Nanobody recognition of an actinomycete antibiotic biosynthesis monooxygenase

The surface this nanobody covers lies on an antibiotic biosynthesis monooxygenase from Actinomycetes. It takes in a helical stretch and the neighbouring strands, and mixes hydrophobic side chains with polar and charged ones. All structures here are computed, and every judgement of binding rests on a prediction rather than a measurement.

Target sequence: MFTFINRFTVSGDPVEFEQVLARLHGFMKAQPGYGSHQLYRSKKDPQIYVEIAHWDDPDAHRTAVSSPGFAERIGELRQLTTADPAPFAAVELAEVPA

Starting nanobody: QVQLQESGGGLVQAGGSLRLSCAASGTISNFYRLGWYRQAPGKEREFVAAILLSVYTNYADSVKGRFTISRDNAKNTVYLQMNSLKPEDTAVYYCAVDRGGGPTSGEYEYWGQGTQVTVSS

Co-folded model of the target and the binder:
Amino acid sequence: MFTFINRFTVSGDPVEFEQVLARLHGFMKAQPGYGSHQLYRSKKDPQIYVEIAHWDDPDAHRTAVSSPGFAERIGELRQLTTADPAPFAAVELAEVPA
Amino acid sequence: QVQLQESGGGLVQAGGSLRLSCAASGTISNFYRLGWYRQAPGKEREFVAAILLSVYTNYADSVKGRFTISRDNAKNTVYLQMNSLKPEDTAVYYCAVDRGGGPTSGEYEYWGQGTQVTVSS
């Protein structure tokens, strides 16, 4: 499993951002190896969003973001927001004996 | 608007190394892709390496394991480290950046003027 986390700092209209992101996500949902996603909006700063996505493997995600369909859609999003995307690994915290 | 200027090209013997630099005059921190392309005389321009979303690096098969693309955000600069150079690597090398929204493959928004790399046997 591959985890991708992207922090958005929206500079444009958040309503328009959500509409544009929904179209990009519609494309990504159809790509081989797409697993799931969740989008969160900060309660402290409503211009901040965090996306957490899961894919079967990093090559599936790489292929999707390299595709013409992704390239067509990312430019509009990038005019509304800056982003800080990165891969993440799950960390299992040690159990402490009772 | 972004202006790109490559440097670091030159003449090198086969097996040698060069590091190309691409200085950008404008902000490139939020670009979809940053890339290097090359063109040998009488040939079409071909893909060498790219950084996508600041997350992935992609390489042409002919350069994998020998070339490394990187960036320095503080200097607004993209690099191409070229090791184990071969005569077949002889070309003009171009840096390019793209914000996205151009679906035609190979369609980058901004290109540098190019820097010559010549690898002698």

Each round makes one mutation in the working design, the best nanobody so far.

Round 1 makes G101→I in CDR3, and predicted affinity holds about level. Glycine forms a backbone-to-backbone hydrogen bond with target A71. Isoleucine gives this up and rests against target Q79, while binder S105 moves against A71. The exchange appears to be an even one, and glycine stays.

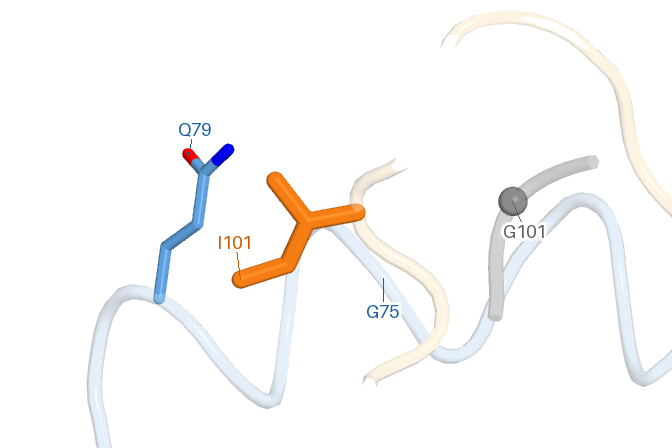
G101→I near target G75 and Q79, with the old binder laid onto the new pose and, as in all close-ups, the old side chain gray, the new orange and target residues blue. Throughout, dashed lines are the polar contacts of just the one model drawn; the text follows the consensus of the predictions, so the two can differ.

Round 2 puts L53→P in CDR2, and predicted affinity falls steeply. Leucine lies against target V65 and F70, whereas the proline variant cannot be placed reliably. Proline may both shorten that hydrophobic reach and distort the loop.

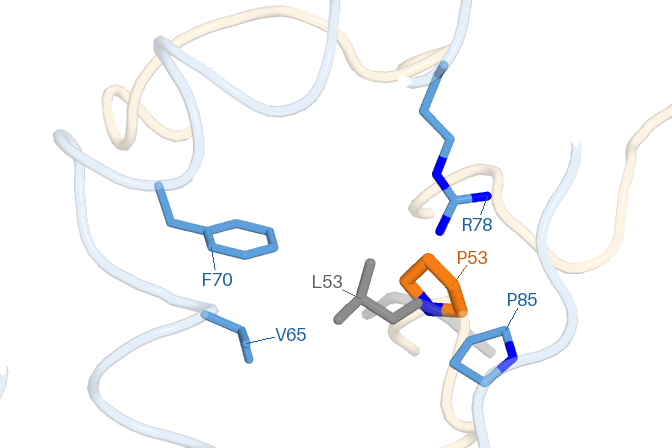
L53→P laid onto the earlier design's pose, with target V65, F70, R78 and P85.

With L52→I in round 3, predicted affinity rises. This CDR2 side chain shifts from target S66 to V65, plausibly a better partner for a hydrocarbon. Elsewhere, binder N58 gains a hydrogen bond to target S66 and binder S105 meets target E72, although binder N30 loses its bond to the backbone of target T81. The benefit may be spread across these adjustments. I52 joins the working design.

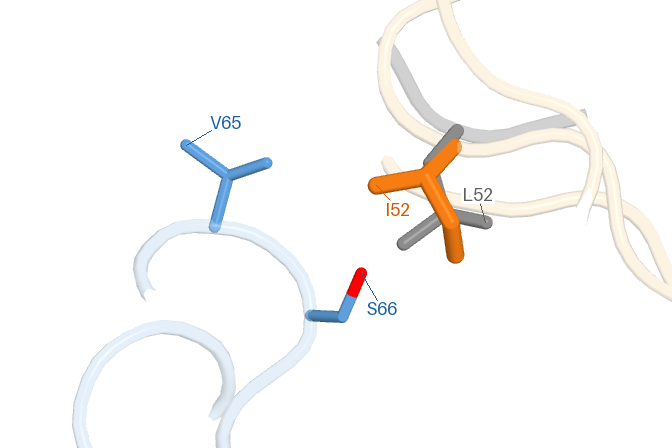
L52→I beside target V65 and S66.

Round 4 makes V55→I, also in CDR2, and predicted affinity rises. Valine reaches only target P87, but isoleucine, one carbon larger, also touches F4 and P85. Fuller coverage of this nonpolar patch on the strands is the likely reason, and I55 is carried forward.

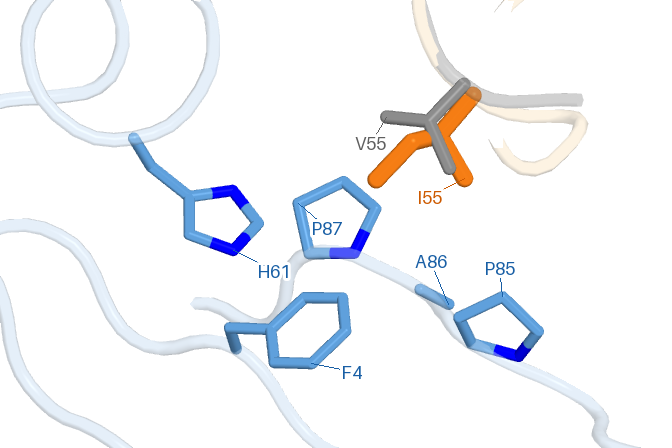
V55→I with target F4, H61, P85, A86 and P87.

In round 5, Y32→M in CDR1 brings a large fall in predicted affinity. Tyrosine sits against target F70, A71 and I74 and hydrogen-bonds to the backbone of V65. Methionine keeps only F70 and I74, and binder N30 also parts from target T82. Hydrophobic character alone seems a poor substitute for a rigid ring with a hydroxyl at its tip.

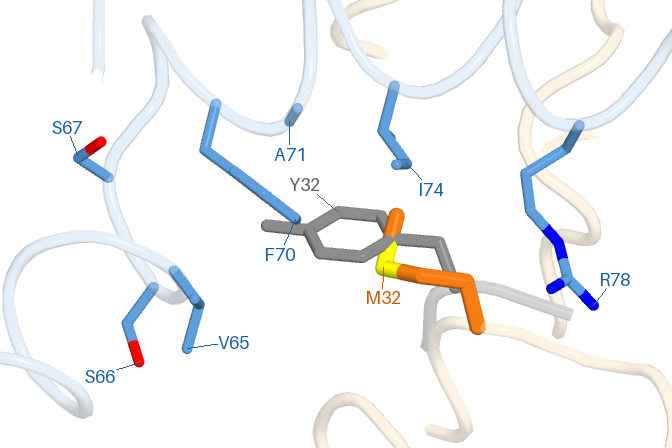
Y32→M among target V65, F70, A71 and I74.

Round 6 tries Y56→Q in CDR2. Predicted affinity falls sharply. Tyrosine hydrogen-bonds to target H61 and lies against H61, R62 and V65. Glutamine keeps that bond and adds one to R62, and binder I52 picks up target S66, but the close packing with H61 disappears. The added polar contact apparently cannot replace the broad face of the ring.

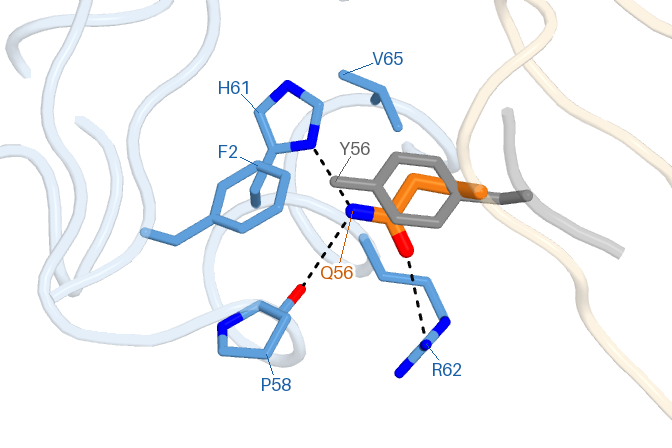
Y56→Q with target H61, R62 and V65.

N30→Q, the CDR1 mutation of round 7, leaves predicted affinity essentially unchanged. Both residues touch target T82 and bond to target R78 through their own backbone. The longer amide trades a side-chain hydrogen bond to R78 for one to the backbone of target A83, seemingly of similar worth. The working design keeps N30.

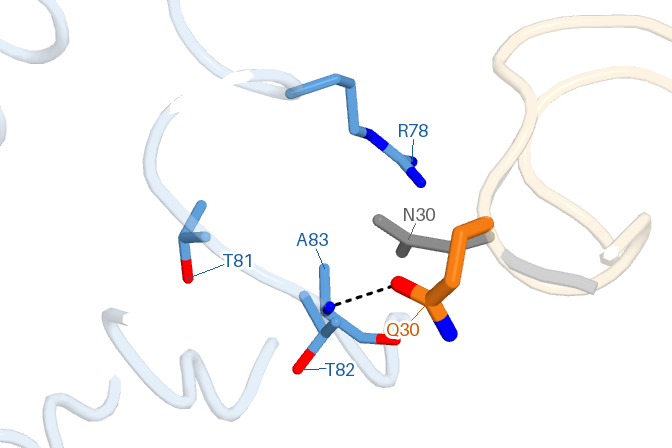
N30→Q near target R78, T81, T82 and A83.

Round 8 introduces R99→N in CDR3, and predicted affinity rises. Arginine only grazes target I74, G75 and R78, while asparagine settles against R78. Removing a positive charge beside a target arginine may help, as may the closer fit. Binder N30 loses touch with target T82, and binder L53 with target F70, but N99 enters the working design.

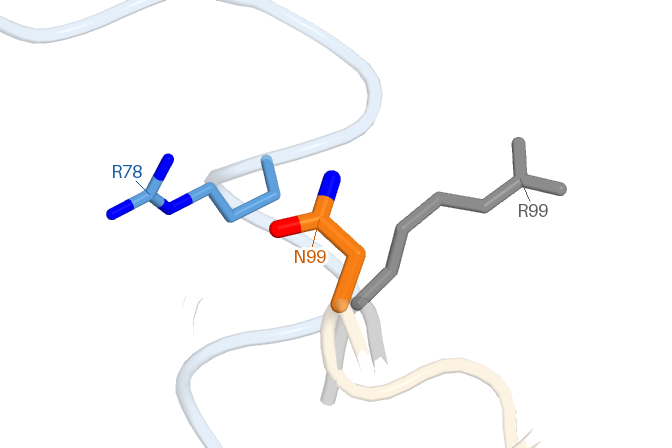
R99→N beside target R78.

Y56→M follows in round 9, and predicted affinity falls a long way. Methionine touches target H61, R62 and V65, just as tyrosine does, but makes no hydrogen bond to H61. New contacts from binder I52 to target S66 and from binder L53 to target F70 do not compensate. Together with the glutamine result, this suggests that the site needs packing and hydrogen bonding from the same side chain.

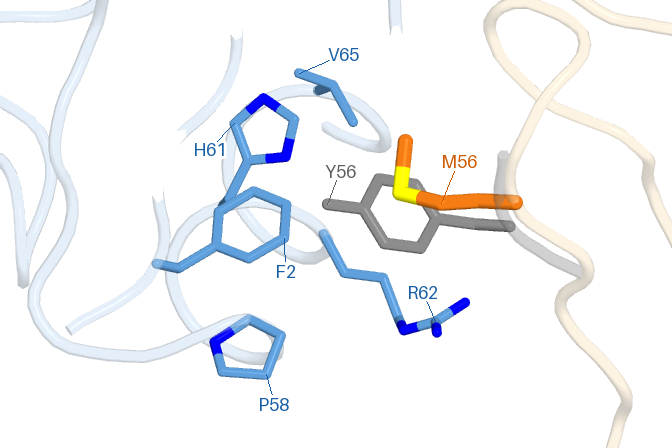
Y56→M with target H61, R62 and V65.

Round 10 makes L53→Y, and predicted affinity falls. Leucine at this stage touches only target V65. Tyrosine adds target F4, F70 and P85 and a hydrogen bond to N6, so the contacts do not explain the loss. Crowding or the cost of burying a hydroxyl is possible.

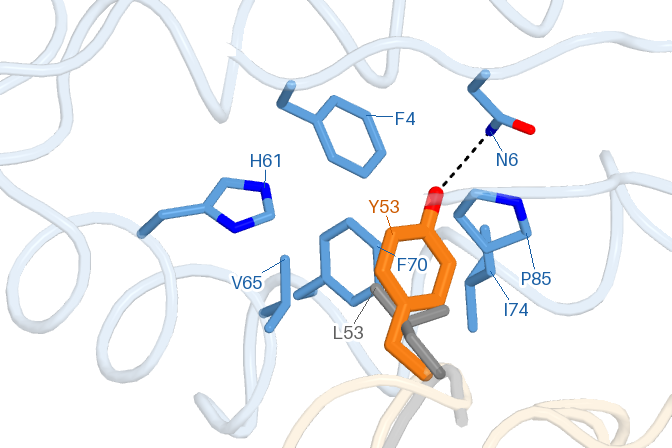
L53→Y among target F4, N6, V65, F70 and P85.

After N99→T in round 11, predicted affinity falls. Threonine only brushes target R78, against which asparagine rests. Binder N30 regains target T82, and the backbones of binder G100 and G101 form hydrogen bonds with target G75 and Q79 respectively. The direct fit against R78 appears to matter more than these gains.

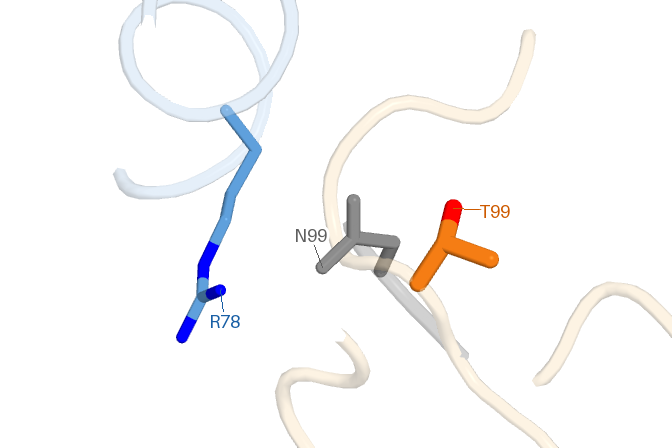
N99→T beside target R78.

Round 12 tests Y56→T, with a steep fall in predicted affinity. No dependable bound arrangement emerges, so the new contacts are unknown. Threonine has a hydroxyl, but is probably too short to bond to target H61 while covering R62 and V65 as tyrosine does.

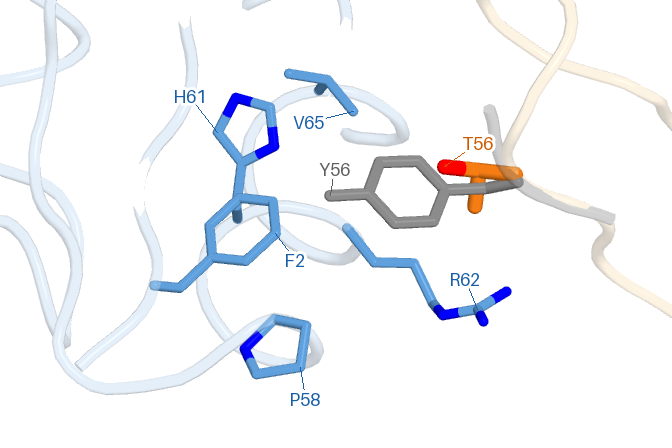
Y56→T laid onto the earlier design's pose, with target H61, R62 and V65.

In round 13 the mutation is F31→E in CDR1, and predicted affinity falls heavily. Phenylalanine makes only glancing contact with target R78, and the variant's position on the target is uncertain, so contacts offer little explanation. The ring may support the shape of the loop in a way that a charged side chain cannot.

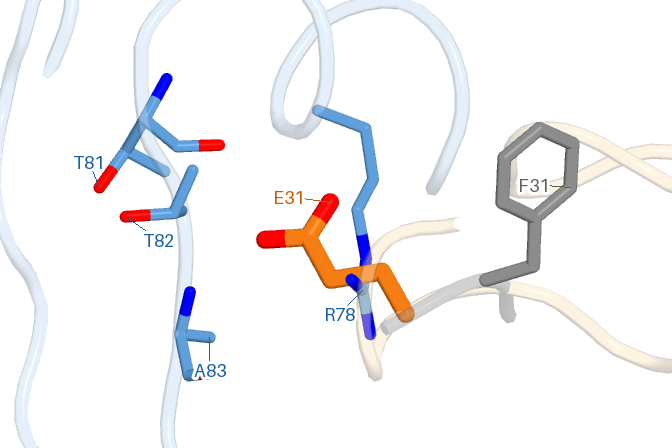
F31→E laid onto the earlier design's pose, with target R78, T81, T82 and A83.

Round 14 brings N99→W, and predicted affinity falls. Despite its size, tryptophan merely skims target G75 and R78. Binder N30 recovers hydrogen bonds to target R78 and the T81 backbone, along with contact with T82, without making up the difference. Of the residues tried at position 99, only asparagine fits closely against R78, which may be its advantage.

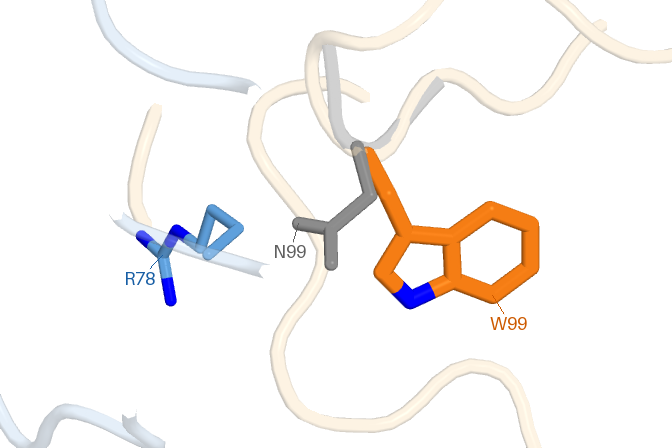
N99→W beside target R78.

With I55→V in round 15, predicted affinity falls. Isoleucine now spans target F4, P85, A86 and P87, and valine retreats to P87 alone. A new hydrogen bond from binder S105 to target E72 does not offset this. The result mirrors round 4 and supports the value of covering the strand patch.

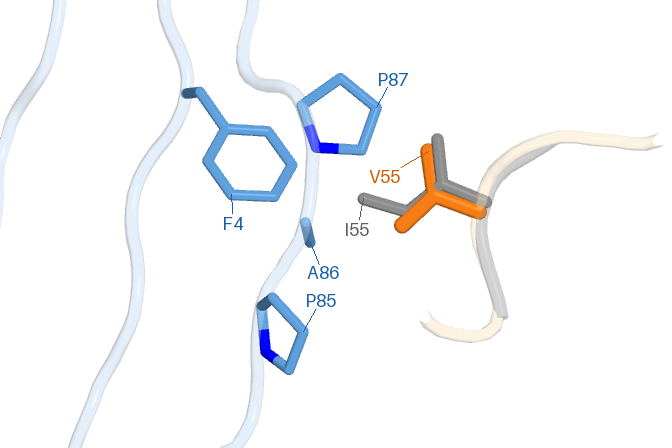
I55→V with target F4, P85, A86 and P87.

Round 16 makes I55→W, and the fall in predicted affinity is large. Tryptophan keeps target P87 but loses F4, P85 and A86, while binder I52 gains target S66. The wide, flat ring presumably cannot seat itself where isoleucine does, so shape seems to count for more than bulk.

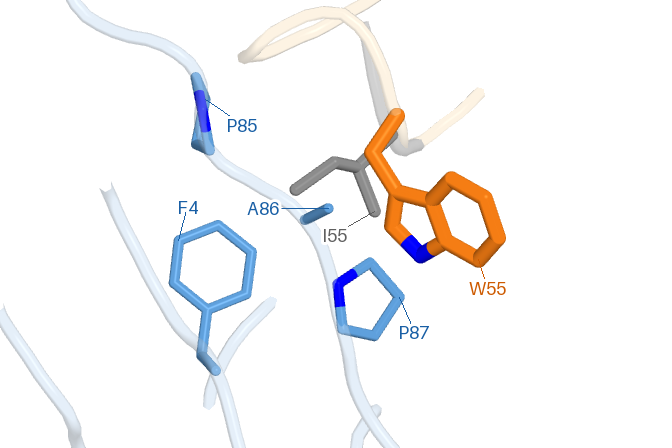
I55→W with target F4, P85, A86 and P87.

Round 17 applies Y32→M to a working design that now carries N99. Predicted affinity falls sharply. As in round 5, methionine holds target F70 and I74 but loses A71 and the hydrogen bond to the V65 backbone. No other contact changes this time, which points more directly to tyrosine's own interactions.

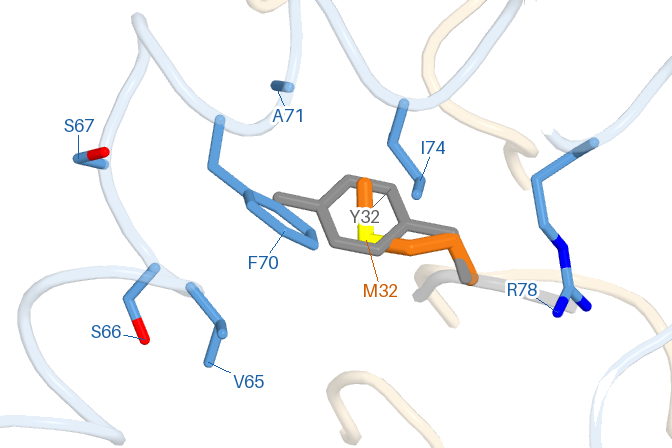
Y32→M near target V65, F70, A71 and I74.

G100→H in CDR3 is the mutation of round 18, and predicted affinity falls far. Glycine lies at the fringe of target A71, I74 and G75, and histidine is similarly loose against A71, G75 and Q79, while binder L53 regains target F70. These contacts do not account for the loss. The loop may need glycine's small size or backbone freedom.

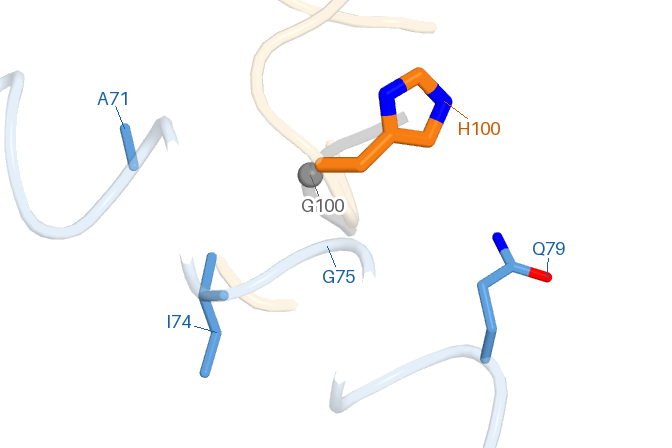
G100→H near target A71, I74, G75 and Q79.

Round 19 makes L53→A, and predicted affinity falls greatly. Leucine presses against target V65, whereas alanine scarcely reaches H61, R62, V65 or S66. Alongside the proline and tyrosine results, this suggests a space suited to a medium-sized aliphatic side chain.

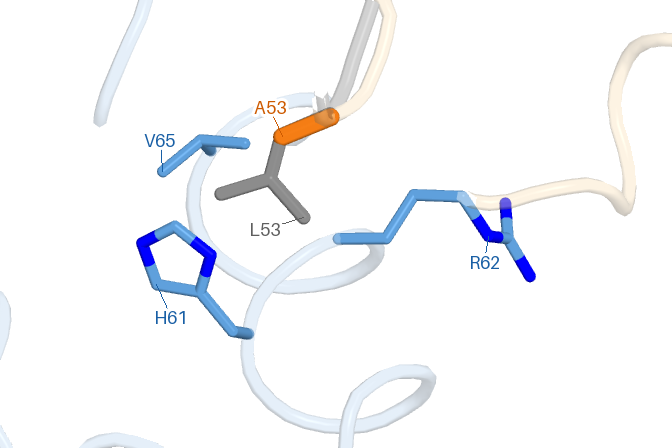
L53→A with target H61, R62 and V65, the old binder laid onto the new pose.

The best design overall is the one formed in round 8. It carries L52→I, V55→I and R99→N, its modelled interface is confident, and its predicted affinity is far above that of the starting nanobody.

Final nanobody: QVQLQESGGGLVQAGGSLRLSCAASGTISNFYRLGWYRQAPGKEREFVAAIILSIYTNYADSVKGRFTISRDNAKNTVYLQMNSLKPEDTAVYYCAVDNGGGPTSGEYEYWGQGTQVTVSS

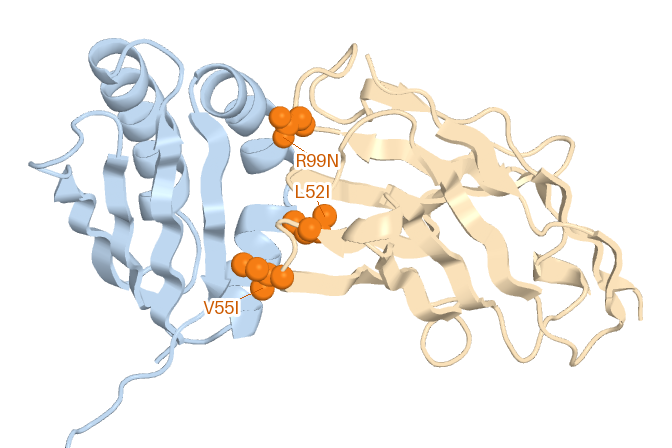
The whole final complex, with the target pale blue, the binder pale orange and the side chains from L52→I, V55→I and R99→N as orange spheres.

On this target, the predictions favor two binder tyrosines that both pack and hydrogen-bond. Y32 covers target F70, A71 and I74 and bonds to the V65 backbone, while Y56 covers target H61, R62 and V65 and bonds to H61. Medium-sized aliphatic residues complete the nonpolar contact, with binder I52 and L53 on target V65 and binder I55 across target F4 and P85 to P87. Around these, the favored design has a compact neutral amide at position 99 against target R78, and hydrogen bonds from binder N30 to target R78, from binder T57 and N58 to target R62, and from N58 to target S66.

The predictions tolerate glutamine at binder position 30 and isoleucine at 101, without rewarding either. They argue against replacing either tyrosine, going smaller or much bulkier at 53 and 55, and placing arginine, threonine or tryptophan at 99. They also favor keeping binder F31 and G100, whose slight contact with the target gives no warning of the predicted cost of the replacements tried.